Mutating an antibody Fv against a protein adenylyltransferase

The target was a protein adenylyltransferase from Enterobacterales.

Target sequence: MKRPILECHKALFGHIYDWAGEYRNHPVVVGDKERPTMEHNEVKKSLKACLRGCTKKELSKINSKAELVHKLTTLHAEIAWIHPFQDGNGRSIRLFLQIVATTMGYEFDMEKLDGDVRNKRAYHYAVRRAIHDSNRNLIALISRAIKEL

Starting Fv, with VH and VL each numbered sequentially: VH: QVQLLESGGKLVKPGGSLRLSCAASGFTFSSYDMIWIRQAPGKGLEWISYISSSGSTIIYADSLMGRFTISRDNAKNSLYLQMNSLRTEDTAVYYCARDDDGILGRRYDEYGYSHWGQGTLVTVSS VL: DIVMTQSPLSLPVTPGEPASISCRSSQSLYEPGIPPFLEWYLQKPGQSPQLLIYLVSNRASGVPDRFSGSGSGTDFTLKISRVEAEDAGVYYCMQLFKNPGTFGGGTKVEIK

All structures and binding effects described here were predicted by computer rather than measured.

1. With VH R106Y+G112D and VL E31W+G33H, the modelled interface deteriorated. In the starting design, VH Arg106 had rested against target Pro36, and VH Gly112 had grazed target Arg121. In the first VL loop, Glu31 had formed salt bridges with target Arg118 and Arg144, and the Gly33 backbone had hydrogen-bonded to target Asn137. Removing an acid from between arginines was a plausible cost, but the variant could not be placed reliably and no mutation was tested alone.

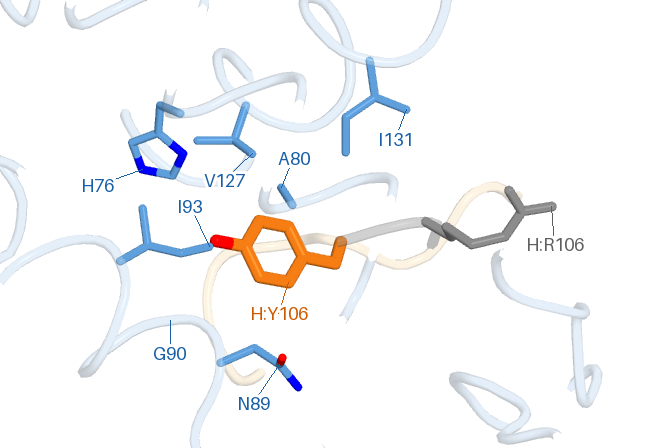
VH R106Y near target His76, Ala80, Ile93 and Val127, with the old side chain gray, the new one orange and target residues blue. These views use one predicted model apiece and draw its polar contacts as dashes; the text counts only contacts that most of the models share.

2. VH I103Y+L104K+R106M with VL K98H left the modelled interface essentially unchanged. In CDR-H3, the third VH loop, residue 103 moved from target Val30 to His124, and residue 106 from target Pro36 to Ala80. VH Lys104 only brushed target Val30 and Gly31, where leucine had packed against target Val127, and VL His98 lost the lysine's faint contact with target Arg118. VL Asn99 gained a hydrogen bond to target Asp116, but VH Asp101 and Tyr111 lost interactions with target Arg128. Gains and losses apparently cancelled, and the starting sequence remained the working design.

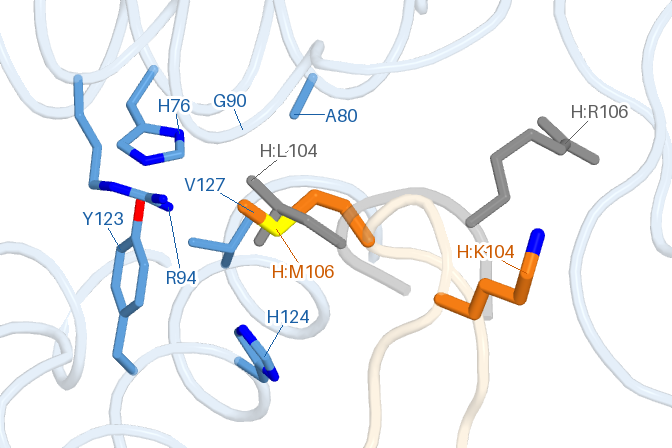
VH R106M and L104K near target Ala80, Tyr123, His124 and Val127, with the old binder superimposed on the new pose.

3. The modelled interface improved with VH R106I+R107P. Ile106 left the arginine's site at target Pro36 to lie against target Val30, Arg35 and His83, while its backbone hydrogen-bonded to target Arg128. Pro107 made light contacts where arginine had made no steady ones. VH Tyr108 now packed against target Arg128, VH Asp109 lost its salt bridge there, and VL Asn99 bonded to target Asp116. Removing positive charge probably suited this arginine-rich surface, and proline may have stiffened the loop. The pair entered the working design.

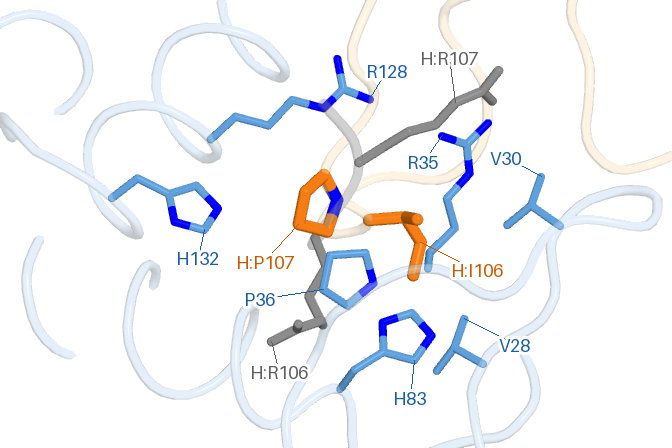
VH R106I and R107P beside target Val30, Arg35, Pro36, His83, Arg128 and His132.

4. VH Y108G with VL F97K made the modelled interface deteriorate sharply, and no dependable pose emerged. VH Tyr108 had covered target Val30 and Arg128, and the backbone of VL Phe97 had hydrogen-bonded to target Arg118. Glycine removed a packing surface, while lysine put positive charge near an arginine. Either could have been responsible.

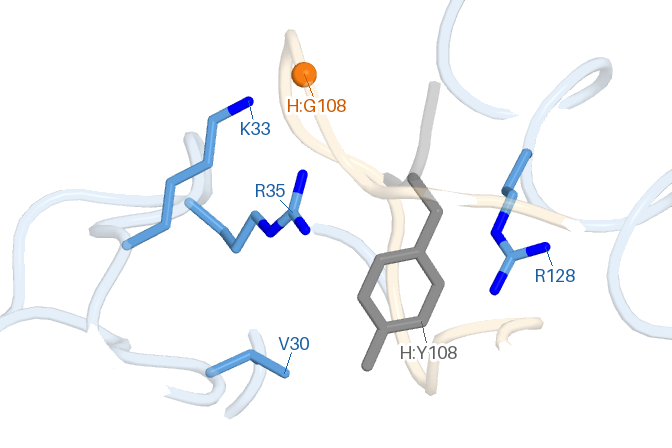
VH Y108G near target Val30, Lys33, Arg35 and Arg128, with the variant superimposed on the earlier pose.

5. VL L55V made no appreciable difference to the modelled interface and was not kept. Valine packed against target Tyr125 as leucine had, suggesting that a shorter aliphatic side chain sufficed here. Some contacts disappeared elsewhere, including the salt bridge between VH Asp101 and target Arg128, without evident cost.

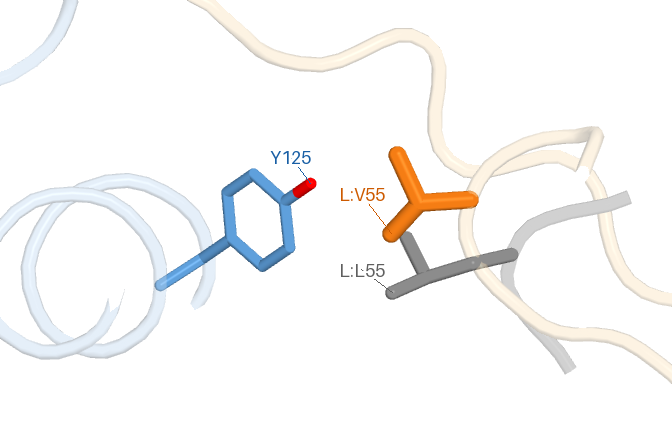
VL L55V next to target Tyr125.

6. A large deterioration of the modelled interface followed VH D101N with VL F37Y. VH Asp101 had lain against target Arg121 and His124, hydrogen-bonding to the histidine and pairing with target Arg128. VL Phe37 had packed against target Arg121 and Ala122. One mutation removed a charge and the other added a hydroxyl at a packed site, but their effects could not be separated, and the new pose was uncertain.

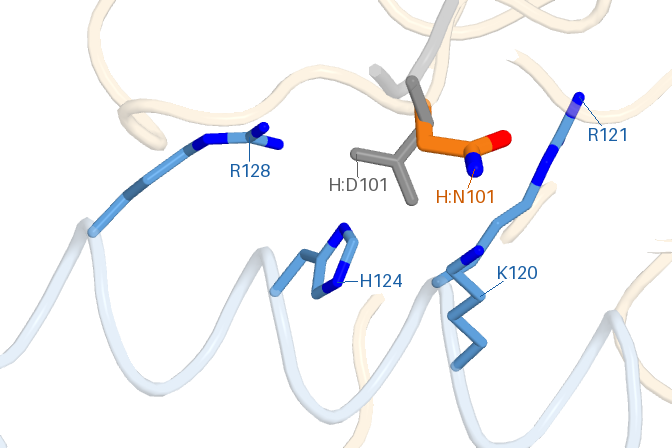
VH D101N near target Lys120, Arg121, His124 and Arg128, with the variant superimposed on the earlier pose.

7. The modelled interface deteriorated under VH S53D with VL F37I, leaving no trustworthy pose. VH Ser53 had only skimmed target Lys120, so aspartate offered a complementary charge. Isoleucine at VL 37, although hydrophobic, lacked the flat ring that had met target Arg121 and Ala122, making it the likelier cause.

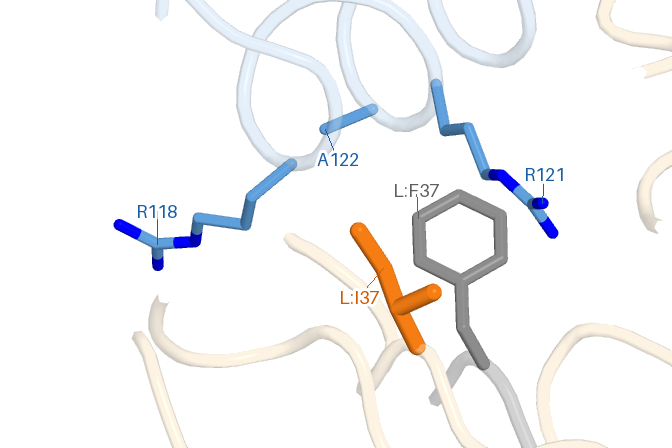
VL F37I beside target Arg118, Arg121 and Ala122.

8. When VH I106R was combined with VL F37D, the modelled interface deteriorated severely and the Fv could not be placed with confidence. Arginine returned positive charge to where isoleucine had packed against target Val30, Arg35 and His83. Aspartate might have complemented target Arg121, but it could not supply the nonpolar face of VL Phe37. Both mutations may have contributed.

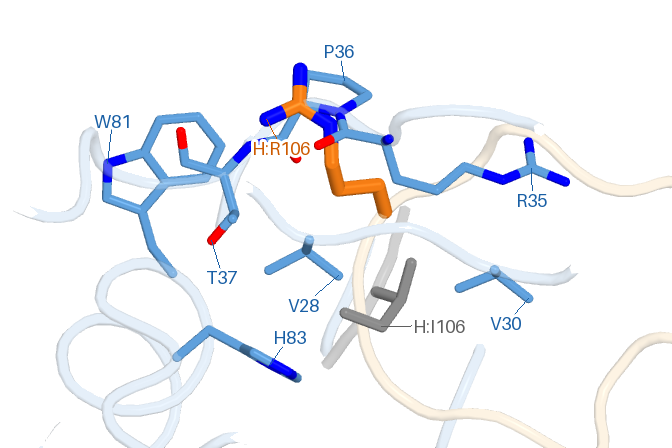
VH I106R near target Val30, Arg35, Pro36 and His83, with the variant superimposed on the earlier pose.

9. VH D33G+Y50W+S53D with VL F37I brought a steep deterioration in the modelled interface, again without a reliable pose. Beyond the mutations of variant 7, this one removed the salt bridge from VH Asp33 to target Lys120 and enlarged the VH Tyr50 ring that had rested on target Val117. The greater loss suggested that at least one of these additions was unfavorable.

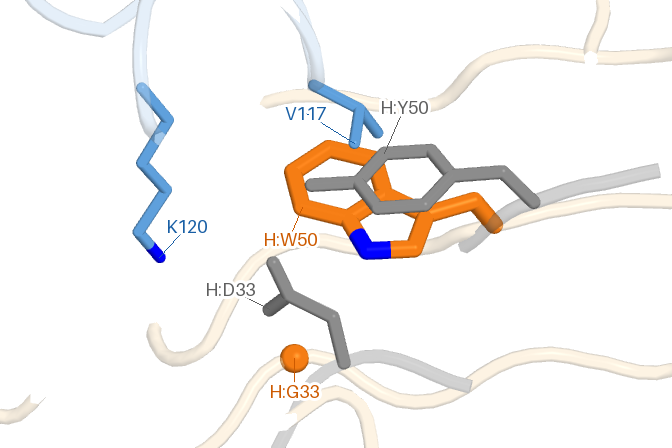
VH Y50W and D33G beside target Val117 and Lys120.

10. With VH I59F+I106V+Y111N+Y113N, the modelled interface deteriorated greatly. VH Ile59 had packed against target Val117, Ile106 against the patch around target Val30, and Tyr113 only lightly against target Arg121. VH Tyr111 had done more, lying against target Tyr125 and Arg128 and hydrogen-bonding to the former's backbone and to the latter. Asparagine could hardly match that reach, although the combined mutations and doubtful pose left the cause open.

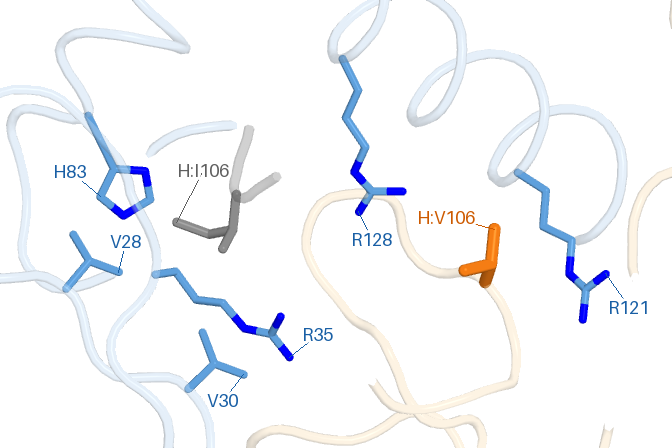
VH I106V near target Val30, Arg35, His83 and Arg128, with the variant superimposed on the earlier pose.

11. The modelled interface held steady with VH D101Y, which was not adopted. Tyrosine kept the packing against target Arg121 and His124 and hydrogen-bonded to His124 through its backbone, but gave up the salt bridge to target Arg128. Negative charge was therefore apparently dispensable here, which shifted suspicion in variant 6 toward VL F37Y without clearing the asparagine.

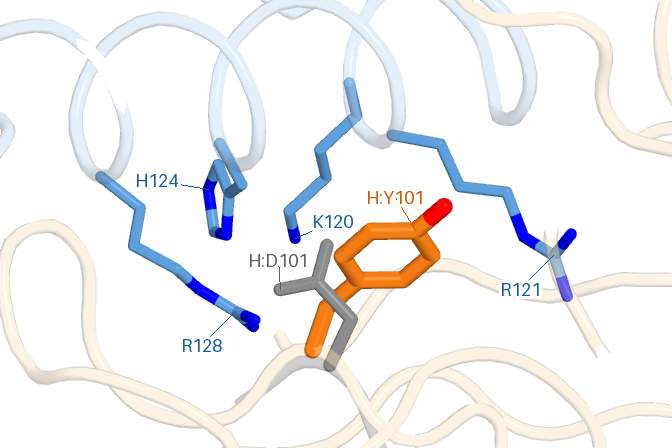
VH D101Y beside target Lys120, Arg121, His124 and Arg128.

12. VL I34E+P35L caused the modelled interface to deteriorate markedly, with no convincing pose. VL Ile34 had packed against target Arg118 and Ala122, and VL Pro35 against target Ala122 and Tyr125. Glutamate brought charge to a nonpolar contact despite the nearby arginine, and leucine removed proline's backbone restraint. The loop probably depended on its close fit over the target helix.

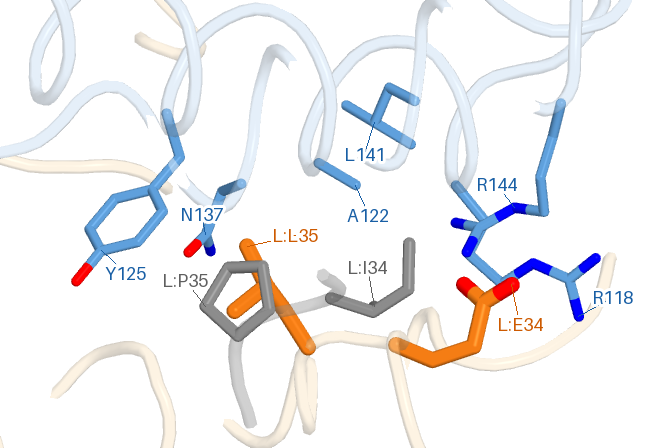
VL I34E and P35L near target Arg118, Ala122, Tyr125 and Arg144.

13. VL G33F improved the modelled interface. Phenylalanine preserved the glycine's backbone hydrogen bond to target Asn137 and added packing against target Arg136, Asn137 and Ala140. The newly covered surface seemingly outweighed the loss of a salt bridge from VH Asp109 to target Arg35 and a backbone bond from VL Pro32 to target Arg144. Since a ring fitted here, the histidine in variant 1 may not have been at fault. The mutation joined the working design.

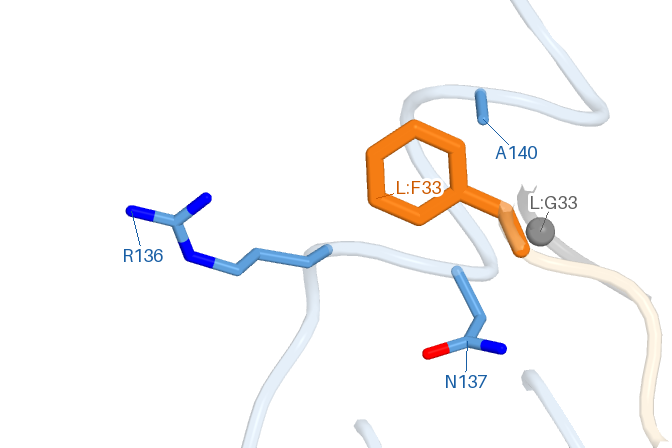
VL G33F beside target Arg136, Asn137 and Ala140.

14. VH S53D+G102L+I103F+I106S produced an improvement in the modelled interface. VH Phe103 left the isoleucine's site at target Val30 for a pocket lined by target His76, Ala80, Gly90, Ile93, Tyr123, His124 and Val127. VH Leu104 shifted from the last of these to target His83, and the VH Leu102 backbone hydrogen-bonded to target His124 and Arg128, where glycine had only grazed His124. VH Ser106 retained only the contact with target Arg35, while VH Pro107 settled against target Arg128 and Arg129. VH Asp53 formed a salt bridge with target Lys120, strengthening the case against VL F37I in variant 7. Burying the phenyl ring was an attractive explanation, though no mutation was isolated. All were carried into the working design.

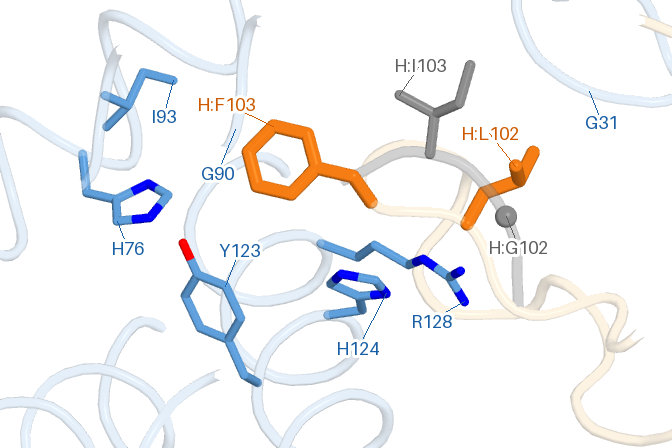
VH I103F and G102L among target His76, Gly90, Ile93, Tyr123, His124 and Arg128.

15. After VL F97H+P100T, the modelled interface was much as before, so the working design stood. VL His97 hydrogen-bonded through its backbone to target Arg118, which phenylalanine had by then only brushed. VL residue 100 made no lasting contact as either proline or threonine, and VH Tyr108 lost a hydrogen bond to target Asp133. The exchange of bonds may explain the neutral result.

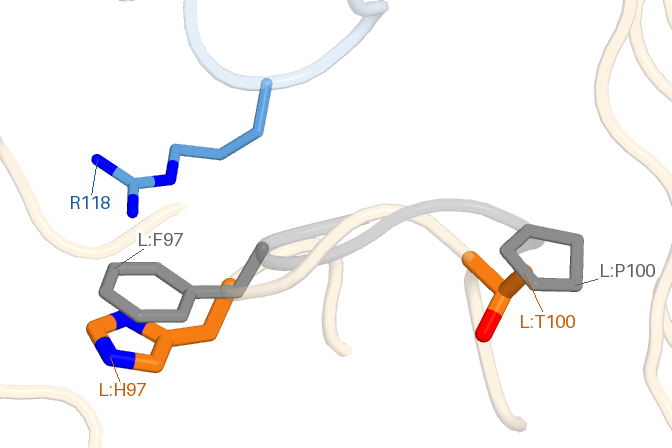
VL F97H and P100T, shown with target Arg118.

The best design was variant 14, carrying VH S53D+G102L+I103F+R106S+R107P and VL G33F. Its modelled interface was greatly improved over the start, although the structure was predicted with only moderate confidence.

Its sequence: VH: QVQLLESGGKLVKPGGSLRLSCAASGFTFSSYDMIWIRQAPGKGLEWISYISDSGSTIIYADSLMGRFTISRDNAKNSLYLQMNSLRTEDTAVYYCARDDDLFLGSPYDEYGYSHWGQGTLVTVSS VL: DIVMTQSPLSLPVTPGEPASISCRSSQSLYEPFIPPFLEWYLQKPGQSPQLLIYLVSNRASGVPDRFSGSGSGTDFTLKISRVEAEDAGVYYCMQLFKNPGTFGGGTKVEIK

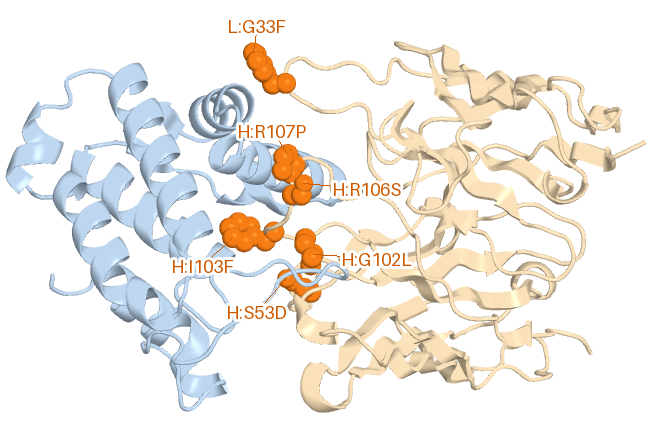
The whole final complex, with the target pale blue, the binder pale orange and side chains that differ from the start as orange spheres.

The predictions favored a binder that met this basic surface with both acids and close packing. Acids at VH 33 and 53 paired with target Lys120, those at VH 99 and VL 39 with target Arg121, and VL Glu31 with target Arg118 and Arg144. VH 101 accepted either aspartate or tyrosine. Packing came from phenylalanine at VH 103 in the pocket by target Ile93 and Val127, phenylalanine at VL 33 by target Ala140, and VH Tyr111 against target Tyr125 and Arg128. VL Ile34, Pro35 and Phe37 covered target Ala122, while VH Tyr50, VH Ile59 and VL Leu96 surrounded target Val117. An uncharged residue at VH 106 was favored alongside proline at 107.

The predictions argued against adding positive charge near the target's arginines, replacing VH Tyr108 or Tyr111 with small residues, and disturbing VL Ile34, Pro35 or Phe37. Every variant that replaced VL Phe37 deteriorated in the model, but these cautions all came from combined mutations and are less secure than the predicted gain from VL G33F alone.